The starting design is a nanobody (VHH) that lies along a helix near the start of its target, a bacterial TfoX N-terminal domain-containing protein, and reaches the loop that follows.

Target sequence: MIDPDRIARYERLVASNSNFELKGKNMLFTSVNGYMFSQLNKAGELGIRLSKEDGEEFIKTYQSSLFKSYGAVMRGYVVLPDSMLDNTALAAKFLQKSYEFVLSLPPK

Starting nanobody: EVQLVESGGGLVQAGGSLRLSCAASGSISNIAGVGWYRQAPGKQRVVVASIYSSGLIVYSNSVKGRFTISRDNAKNTVYLQMNSLKPEDTAVYYCWLLQRGVPEYWGQGTQVTVSS

In silico complex, binder last:
Amino acid sequence: MIDPDRIARYERLVASNSNFELKGKNMLFTSVNGYMFSQLNKAGELGIRLSKEDGEEFIKTYQSSLFKSYGAVMRGYVVLPDSMLDNTALAAKFLQKSYEFVLSLPPK
Amino acid sequence: EVQLVESGGGLVQAGGSLRLSCAASGSISNIAGVGWYRQAPGKQRVVVASIYSSGLIVYSNSVKGRFTISRDNAKNTVYLQMNSLKPEDTAVYYCWLLQRGVPEYWGQGTQVTVSS
């Protein structure tokens, strides 16, 4: 049910930075140091993990919402809006911010 | 720099077959994905088939079961086998290469026209 165009847009976004690697087959995601920082859910929405403060600001600024996967809210994740996916530079900036956030966490 | 050259397009009757080829040359490294997009007149360019470095192969619903994407790494060539062609498949078909950390590359496009 995932739109092939959504998969292609996610792959293109992840490829914008040579340090990112898209993983998974049925559920596509990125991770570093044992922490996932982005995921494409079955509805074709892209979720990114941010700090509590940055996540709340992101939702307010971009009229976004909490990200869900398998019907459950994923703590710390916000939906990256479709309008932002059309602006690859802006989307890549927030994916980088998400990556840096999880890099700041204690390694597992 | 990478260059992509498509070939194999043309005019074919409905129900027929075509095989598109895309030869890649230049400095090719760190491939994240390869594939084919198409653009019908007055419509947006959309993905047809793609192969990602993870091994994931994706087809649009409109071509699944009829089209097959493959690659020959020794020749740096990507193929699209198009069977059971329909007039709706008429479009310019673009080869696409995604490398990590650099802008993606597109071919110049090859016209496929499927007549009744």
């Amino acid at each position: 049910m995932i739109d092939p165009d959504r998969i292609a847009r996610y792959e293109r976004l992840v490829a914008s930075n040579s340090n990112f690697e898209l993983k998974g087959k049925n559920m596509l995601f990125t991770s570093v140091n044992g922490y996932m920082f982005s995921q494409l859910n079955k509805a074709g929405e892209l979720g990114i993990r941010l700090s509590k403060e940055d996540g709340e600001e992101f939702i307010k600024t971009y009229q976004s919402s909490l990200f869900k996967s398998y019907g459950a809210v994923m703590r710390g994740y916000v939906v990256l809006p479709d309008s932002m996916l059309d602006n690859t530079a802006l989307a890549a900036k927030f994916l980088q911010k998400s990556y840096e956030f999880v890099l700041s966490l204690p390694p597992k | 720099e990478v260059q992509l050259v498509e070939s194999g397009g043309g005019l074919v009757q409905a129900g027929g077959s075509l095989r598109l080829s895309c030869a890649a040359s230049g400095s090719i490294s760190n491939i994240a994905g390869v594939g084919w997009y198409r653009q019908a007149p007055g419509k947006q360019r959309v993905v047809v088939a793609s192969i990602y470095s993870s091994g994931l192969i994706v087809y649009s619903n409109s071509v699944k079961g009829r089209f097959t994407i493959s690659r020959d790494n020794a020749k740096n060539t990507v193929y699209l086998q198009m069977n059971s062609l329909k007039p709706e498949d008429t479009a310019v078909y673009y080869c696409w290469l995604l490398q990590r950390g650099v802008p993606e590359y597109w071919g110049q496009g090859t016209q496929v026209t499927v007549s009744s």

Residues are numbered sequentially along each chain, not by an antibody scheme. Every structure and every effect on binding described here is computed, not measured.

The binder's framework residue Val47 rests on target Pro4 and Asp5. In CDR2, Val58 covers target Pro4 and Ile7, Tyr52 meets Ile7 and Glu11, and Leu56 reaches Leu28 in the loop. CDR3 takes the far end of the helix, where Trp96, Leu98, Arg100, Gly101 and Glu104 together engage target Glu11, Arg12, Ala15 and the loop residue Ser18.

## Glu104Asp

Glu104, in CDR3, forms a salt bridge with target Arg12. Engineered into the starting design, Glu104Asp is predicted to preserve binding. The shorter aspartate makes the same salt bridge, which suggests that the charge pairing tolerates some change in reach. The starting design remains the current lead.

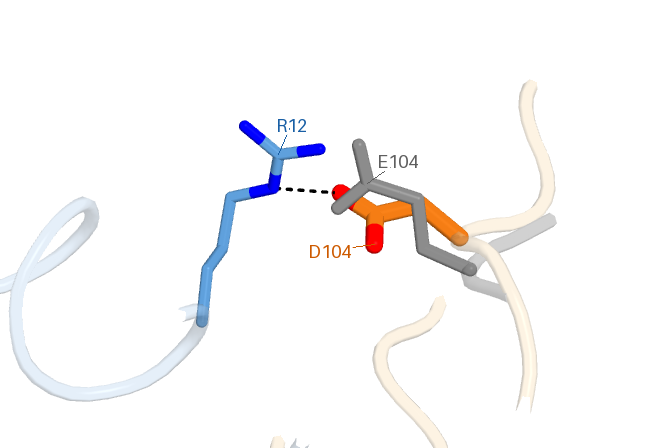
Glu104Asp beside target Arg12, with the old side chain in gray, the new one in orange and the target in blue. Dashes in these pictures mark polar contacts in a single prediction; the text follows the consensus of the predictions, so the two can differ.

## Ser54Asn

Ser54, in CDR2, only grazes Gly24 and Lys25 of the target loop. For Ser54Asn, the computed verdict is an improved binder.

Asn54 hydrogen-bonds to the backbone of target Gly24, probably because its amide reaches farther than serine's hydroxyl. Contacts also shift around target Arg12, which gains a hydrogen bond from the binder's framework Tyr37 and packing from Glu104, while losing its packing with Trp96. This mutant becomes the current lead.

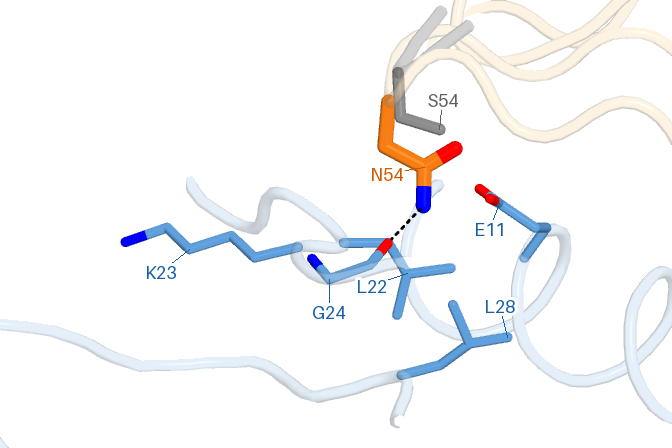
Ser54Asn with target Glu11, Leu22, Lys23, Gly24 and Leu28.

## Val102Ala

Consider Val102Ala, which trims a CDR3 residue that has no consistent contact with the target. Relative to the current lead, predicted affinity is neither raised nor lowered. Alanine makes no steady contact either, which may explain the tolerance, although binder Arg100 stops packing against target Ala15. Val102 is kept.

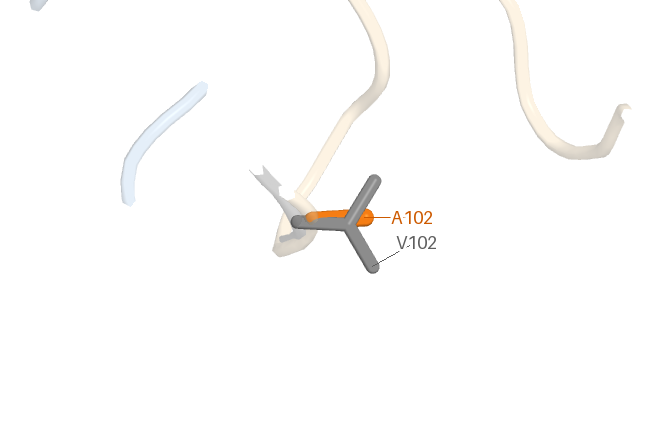
Val102Ala, with no target residue near enough to be drawn.

## Leu56Ser

Leu56Ser puts a small polar residue in place of the CDR2 leucine that lies against target Leu28. The mutant's modelled grip is far looser than before. It has no reliable placement on the target, so its contacts cannot be read. Losing the hydrophobic contact between the two leucines is a likely cause, and Leu56 stays.

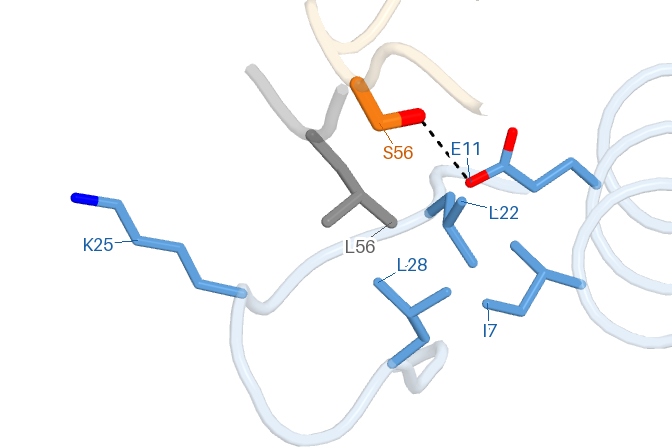
Leu56Ser with target Ile7, Glu11, Leu22, Lys25 and Leu28.

## Leu98Phe

Leu98, in CDR3, sits on the target helix among Glu11, Arg12 and Ala15. After Leu98Phe, the interface is predicted to be much less stable. No dependable binding arrangement emerges. A rigid aromatic ring may simply be too bulky this close to the helix, and the substitution is dropped.

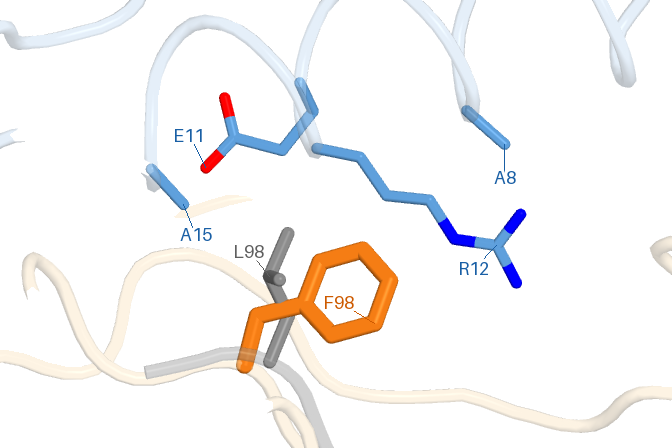
Leu98Phe with target Ala8, Glu11, Arg12 and Ala15.

## Arg100Asn

Arg100, in CDR3, lies against target Ala15 and Ser18, where the helix gives way to the loop. Introduced into the current lead, Arg100Asn sharply loosens predicted binding. The mutant cannot be positioned with confidence. Asparagine lacks both the length and the positive charge of arginine, and either loss could be responsible. Arg100 is retained.

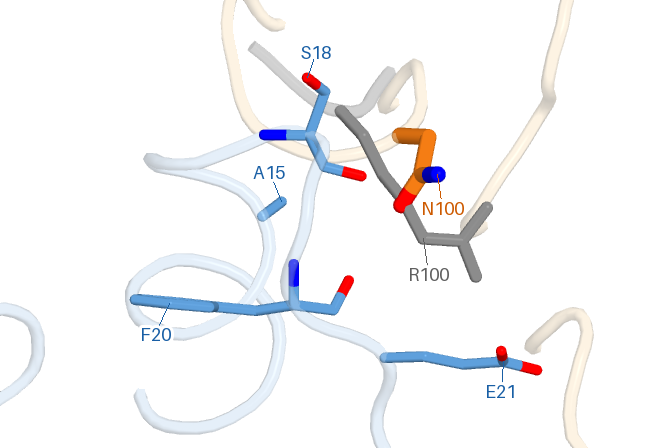
Arg100Asn overlaid on the earlier design's pose, with target Ala15, Ser18, Phe20 and Glu21.

## Leu56Tyr

Leu56Tyr places a large aromatic side chain where the binder's leucine meets target Leu28. The predicted verdict is a severely impaired binder, with no trustworthy pose to inspect. Since serine also fares badly, the site seems to need a hydrophobic side chain of about leucine's size. The current lead is unchanged.

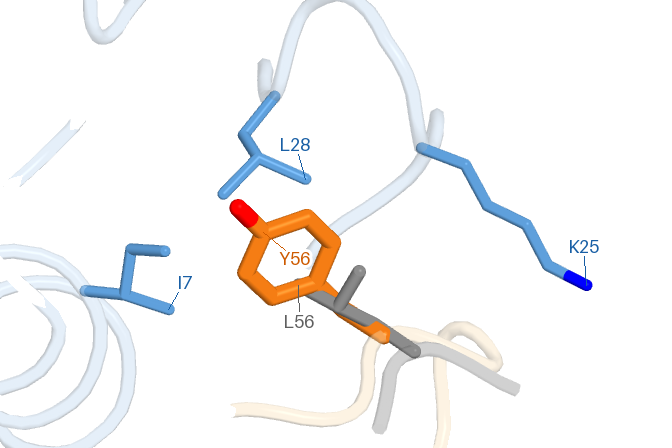
Leu56Tyr overlaid on the earlier design's pose, with target Ile7, Lys25 and Leu28.

## Gly33Ala

Consider Gly33Ala, which adds a methyl group at a CDR1 position with no steady target contact. Relative to the current lead, computed affinity is raised.

Ala33 itself only brushes target Glu11. However, its neighbor Ala32 now packs against Glu11, and binder Tyr52 gains both packing with target Ala8 and a hydrogen bond to its backbone. The benefit therefore looks mostly indirect: alanine is less flexible than glycine and may settle CDR1 and the nearby tyrosine against the helix. This mutant, carrying Ala33 and Asn54, becomes the current lead.

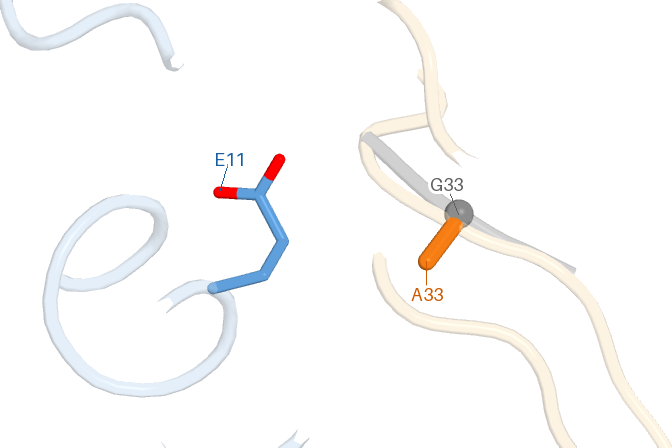
Gly33Ala beside target Glu11.

## Asn54Val

In the current lead, Asn54 packs against target Leu22 as well as hydrogen-bonding to the Gly24 backbone. With Asn54Val, the predicted grip is no tighter or looser than before.

Valine's side chain cannot form that bond, but it rests on target Leu22 and Lys23, so nonpolar contact may compensate. Elsewhere, binder Arg100 loses two interactions it has in the current lead, a salt bridge to target Glu11 and a hydrogen bond to the Phe20 backbone. Asn54 is kept.

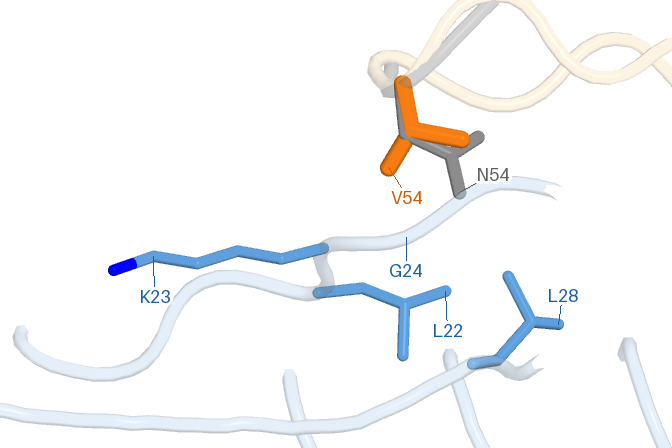
Asn54Val with target Leu22, Lys23, Gly24 and Leu28.

## Gly101Gln

Gly101, in CDR3, makes a backbone-to-backbone hydrogen bond with target Ala15. After Gly101Gln, the interface is expected to be far less stable, and no convincing pose is found. Such a close approach of two backbones may leave no room for a side chain, or the binder loop may need a conformation that glycine adopts most easily. Gly101 stays.

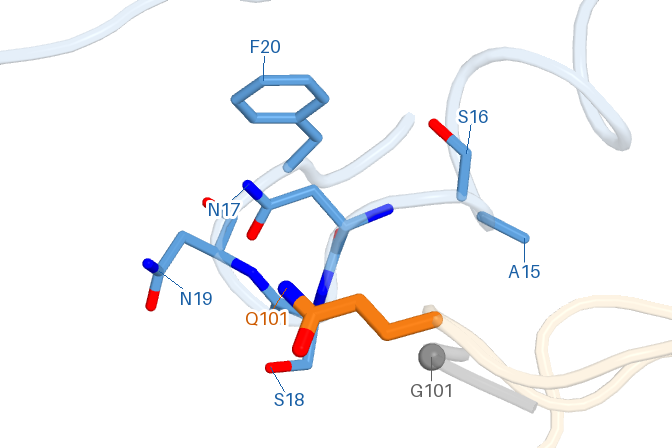
Gly101Gln overlaid on the earlier design's pose, with target residues Ala15 through Phe20.

## Asn54Ser

Asn54Ser restores the original serine, now alongside Ala33, in place of the asparagine that engages target Leu22 and Gly24. Built into the current lead, it greatly loosens modelled binding.

Serine merely skims target Leu22, Gly24 and Lys25. Binder Leu56 also loses its packing with target Ile7, as does Trp96 with target Ala8. Because valine is tolerated here, the need seems to be for firm contact with the loop, whether by hydrogen bonding or by packing, and serine is probably too small to supply it. The reversion is not carried forward.

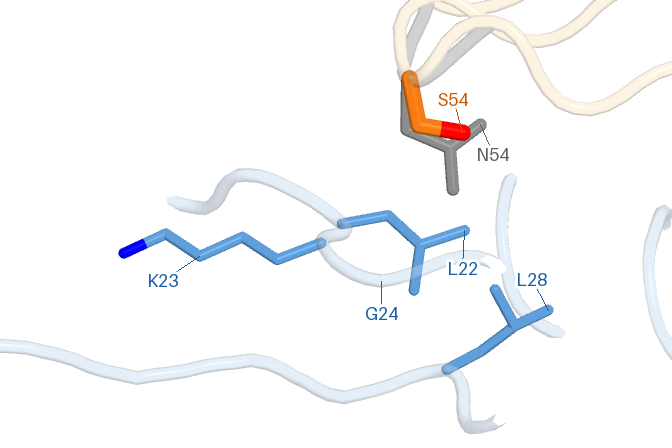
Asn54Ser with target Leu22, Lys23, Gly24 and Leu28.

## Leu56Val

Leu56 of the current lead spans target Ile7 in the helix and Leu28 in the loop. For Leu56Val, the computed verdict is an impaired binder. Valine loses both contacts and lies against target Lys25 instead. Hydrophobic character alone appears insufficient, as the shorter side chain probably cannot reach the same patch. Leu56 is retained.

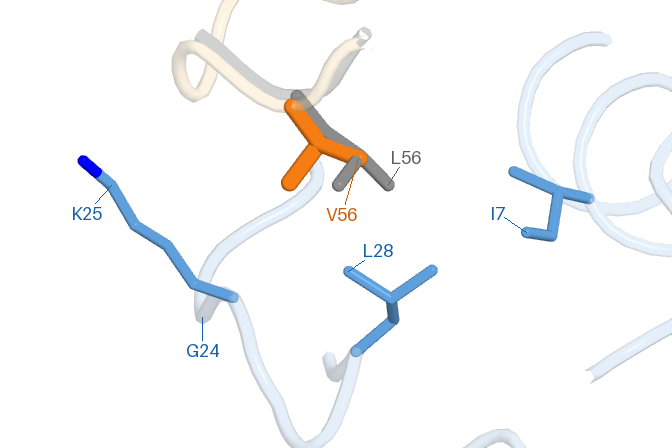
Leu56Val with target Ile7, Gly24, Lys25 and Leu28.

## Leu56Tyr alongside Ala33

Consider Leu56Tyr again, this time with Ala33 present and the leucine touching both Ile7 and Leu28 of the target. Predicted affinity is greatly lowered relative to the current lead, and the mutant's placement is again uncertain. The same result in two backgrounds suggests that the tyrosine ring itself fits this site poorly. The current lead stands.

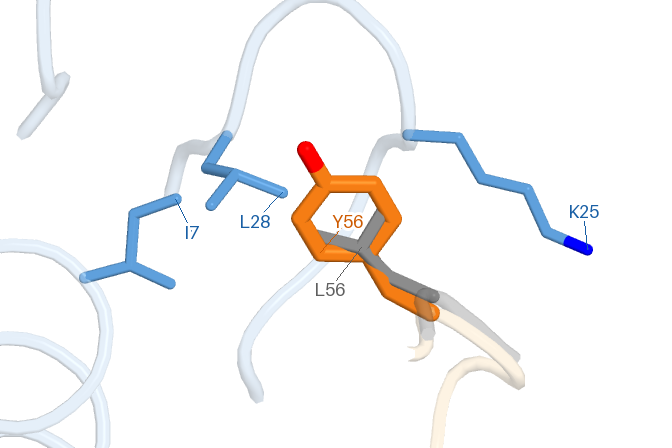
Leu56Tyr with target Ile7, Lys25 and Leu28.

## Leu98Val

Leu98Val shortens the CDR3 side chain that covers target Glu11, Arg12 and Ala15. The mutant's computed grip is about as tight as before.

Valine keeps only a glancing contact with Ala15, and binder Arg100 loses its salt bridge to target Glu11. The contacts do not explain why these losses cost so little. Taken with the phenylalanine mutant, the result suggests that excess bulk matters more here than reduced packing. Leu98 is kept.

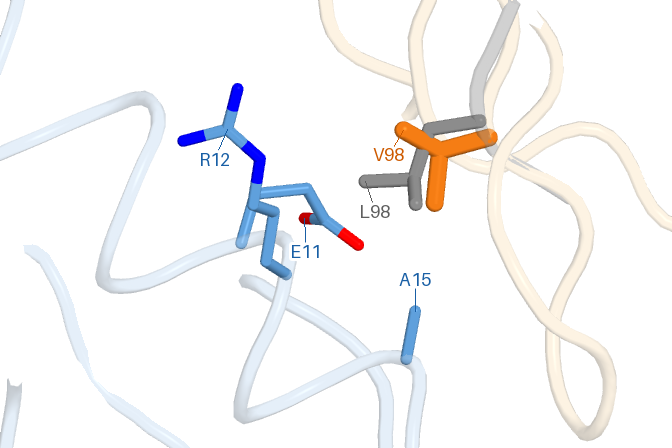
Leu98Val with target Glu11, Arg12 and Ala15.

## Gly101Pro

Gly101Pro replaces the glycine whose backbone bonds to that of target Ala15. The resulting interface is predicted to be much less stable, with no well-defined complex. Proline has no backbone NH to donate, restricts the loop's shape and adds bulk. Glutamine keeps the NH and also fares badly, so crowding or backbone geometry is the likelier shared cause. The substitution is dropped.

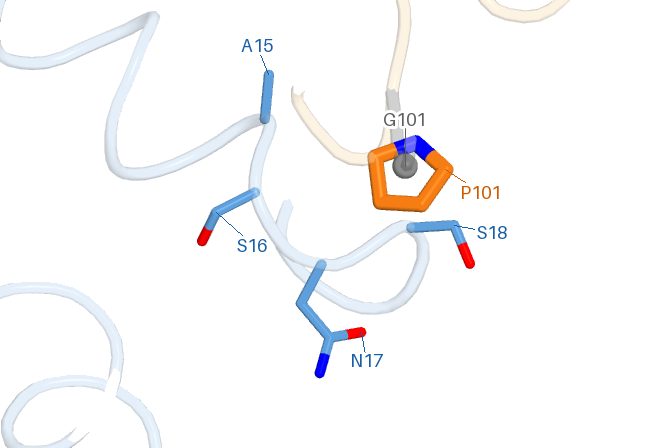
Gly101Pro overlaid on the earlier design's pose, with target Ala15, Ser16, Asn17 and Ser18.

## Tyr52Ile

Tyr52, in CDR2, lies across target Ile7, Ala8 and Glu11 and hydrogen-bonds to the Ala8 backbone. Engineered into the current lead, Tyr52Ile is predicted to loosen binding severely.

Isoleucine touches target Glu11 and Leu22 but gives up Ile7 and Ala8. Binder Ala32, Asn54 and Leu56 also lose their packing with target Glu11, Leu22 and Ile7, respectively, while Tyr37 gains packing with Arg12. The broad ring and its hydroxyl probably help seat the surrounding residues as well as holding the helix. Tyr52 stays.

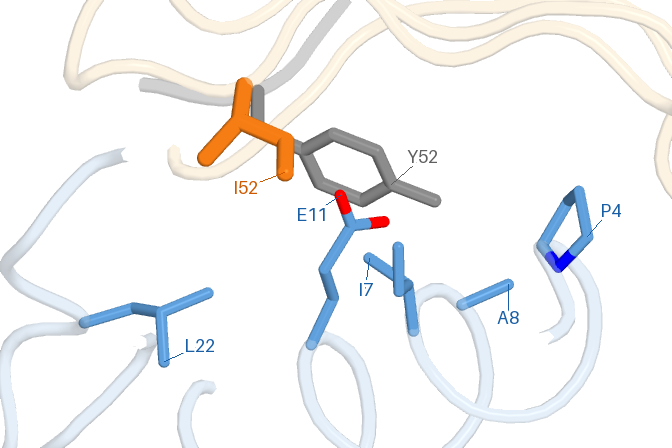
Tyr52Ile with target Pro4, Ile7, Ala8, Glu11 and Leu22.

## The resulting design and what the target wants

The best design overall carries Gly33Ala and Ser54Asn. Its predicted binding is far better than that of the starting design, although the modelled interface is only moderately confident.

Final nanobody: EVQLVESGGGLVQAGGSLRLSCAASGSISNIAAVGWYRQAPGKQRVVVASIYSNGLIVYSNSVKGRFTISRDNAKNTVYLQMNSLKPEDTAVYYCWLLQRGVPEYWGQGTQVTVSS

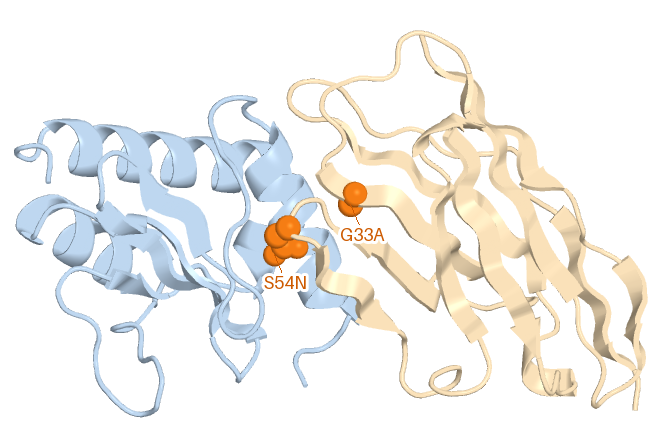
The whole final complex, with the target in pale blue, the binder in pale orange and the Ala33 and Asn54 side chains as orange spheres.

The predictions favor a binder that covers the target helix from Pro4 to Ala15 and also holds the following loop. In CDR2, that means tyrosine at 52 across the helix and leucine at 56 between target Ile7 and Leu28. Position 54 should engage the loop around Leu22 to Gly24, which asparagine and valine do with similar results. In CDR1, alanine is preferred to glycine at 33, apparently for its effect on nearby residues.

In CDR3, the predictions favor glycine at 101 for the backbone contact with target Ala15. They also favor arginine at 100, which reaches target Glu11, Ala15, Ser18 and Phe20, although two mutants lose its salt bridge with no clear net cost. Target Arg12 is surrounded by binder Tyr37, Trp96, Leu98 and Glu104. There is some latitude in this region: taken singly, valine at 98, alanine at 102 and aspartate at 104 bring neither gain nor loss. Ala32, Tyr37, Val47, Val58 and Trp96 all touch the target, but their preferences are untested.

The substitutions to avoid, on these predictions, are isoleucine at 52, serine at 54, serine, valine or tyrosine at 56, phenylalanine at 98, asparagine at 100, and glutamine or proline at 101.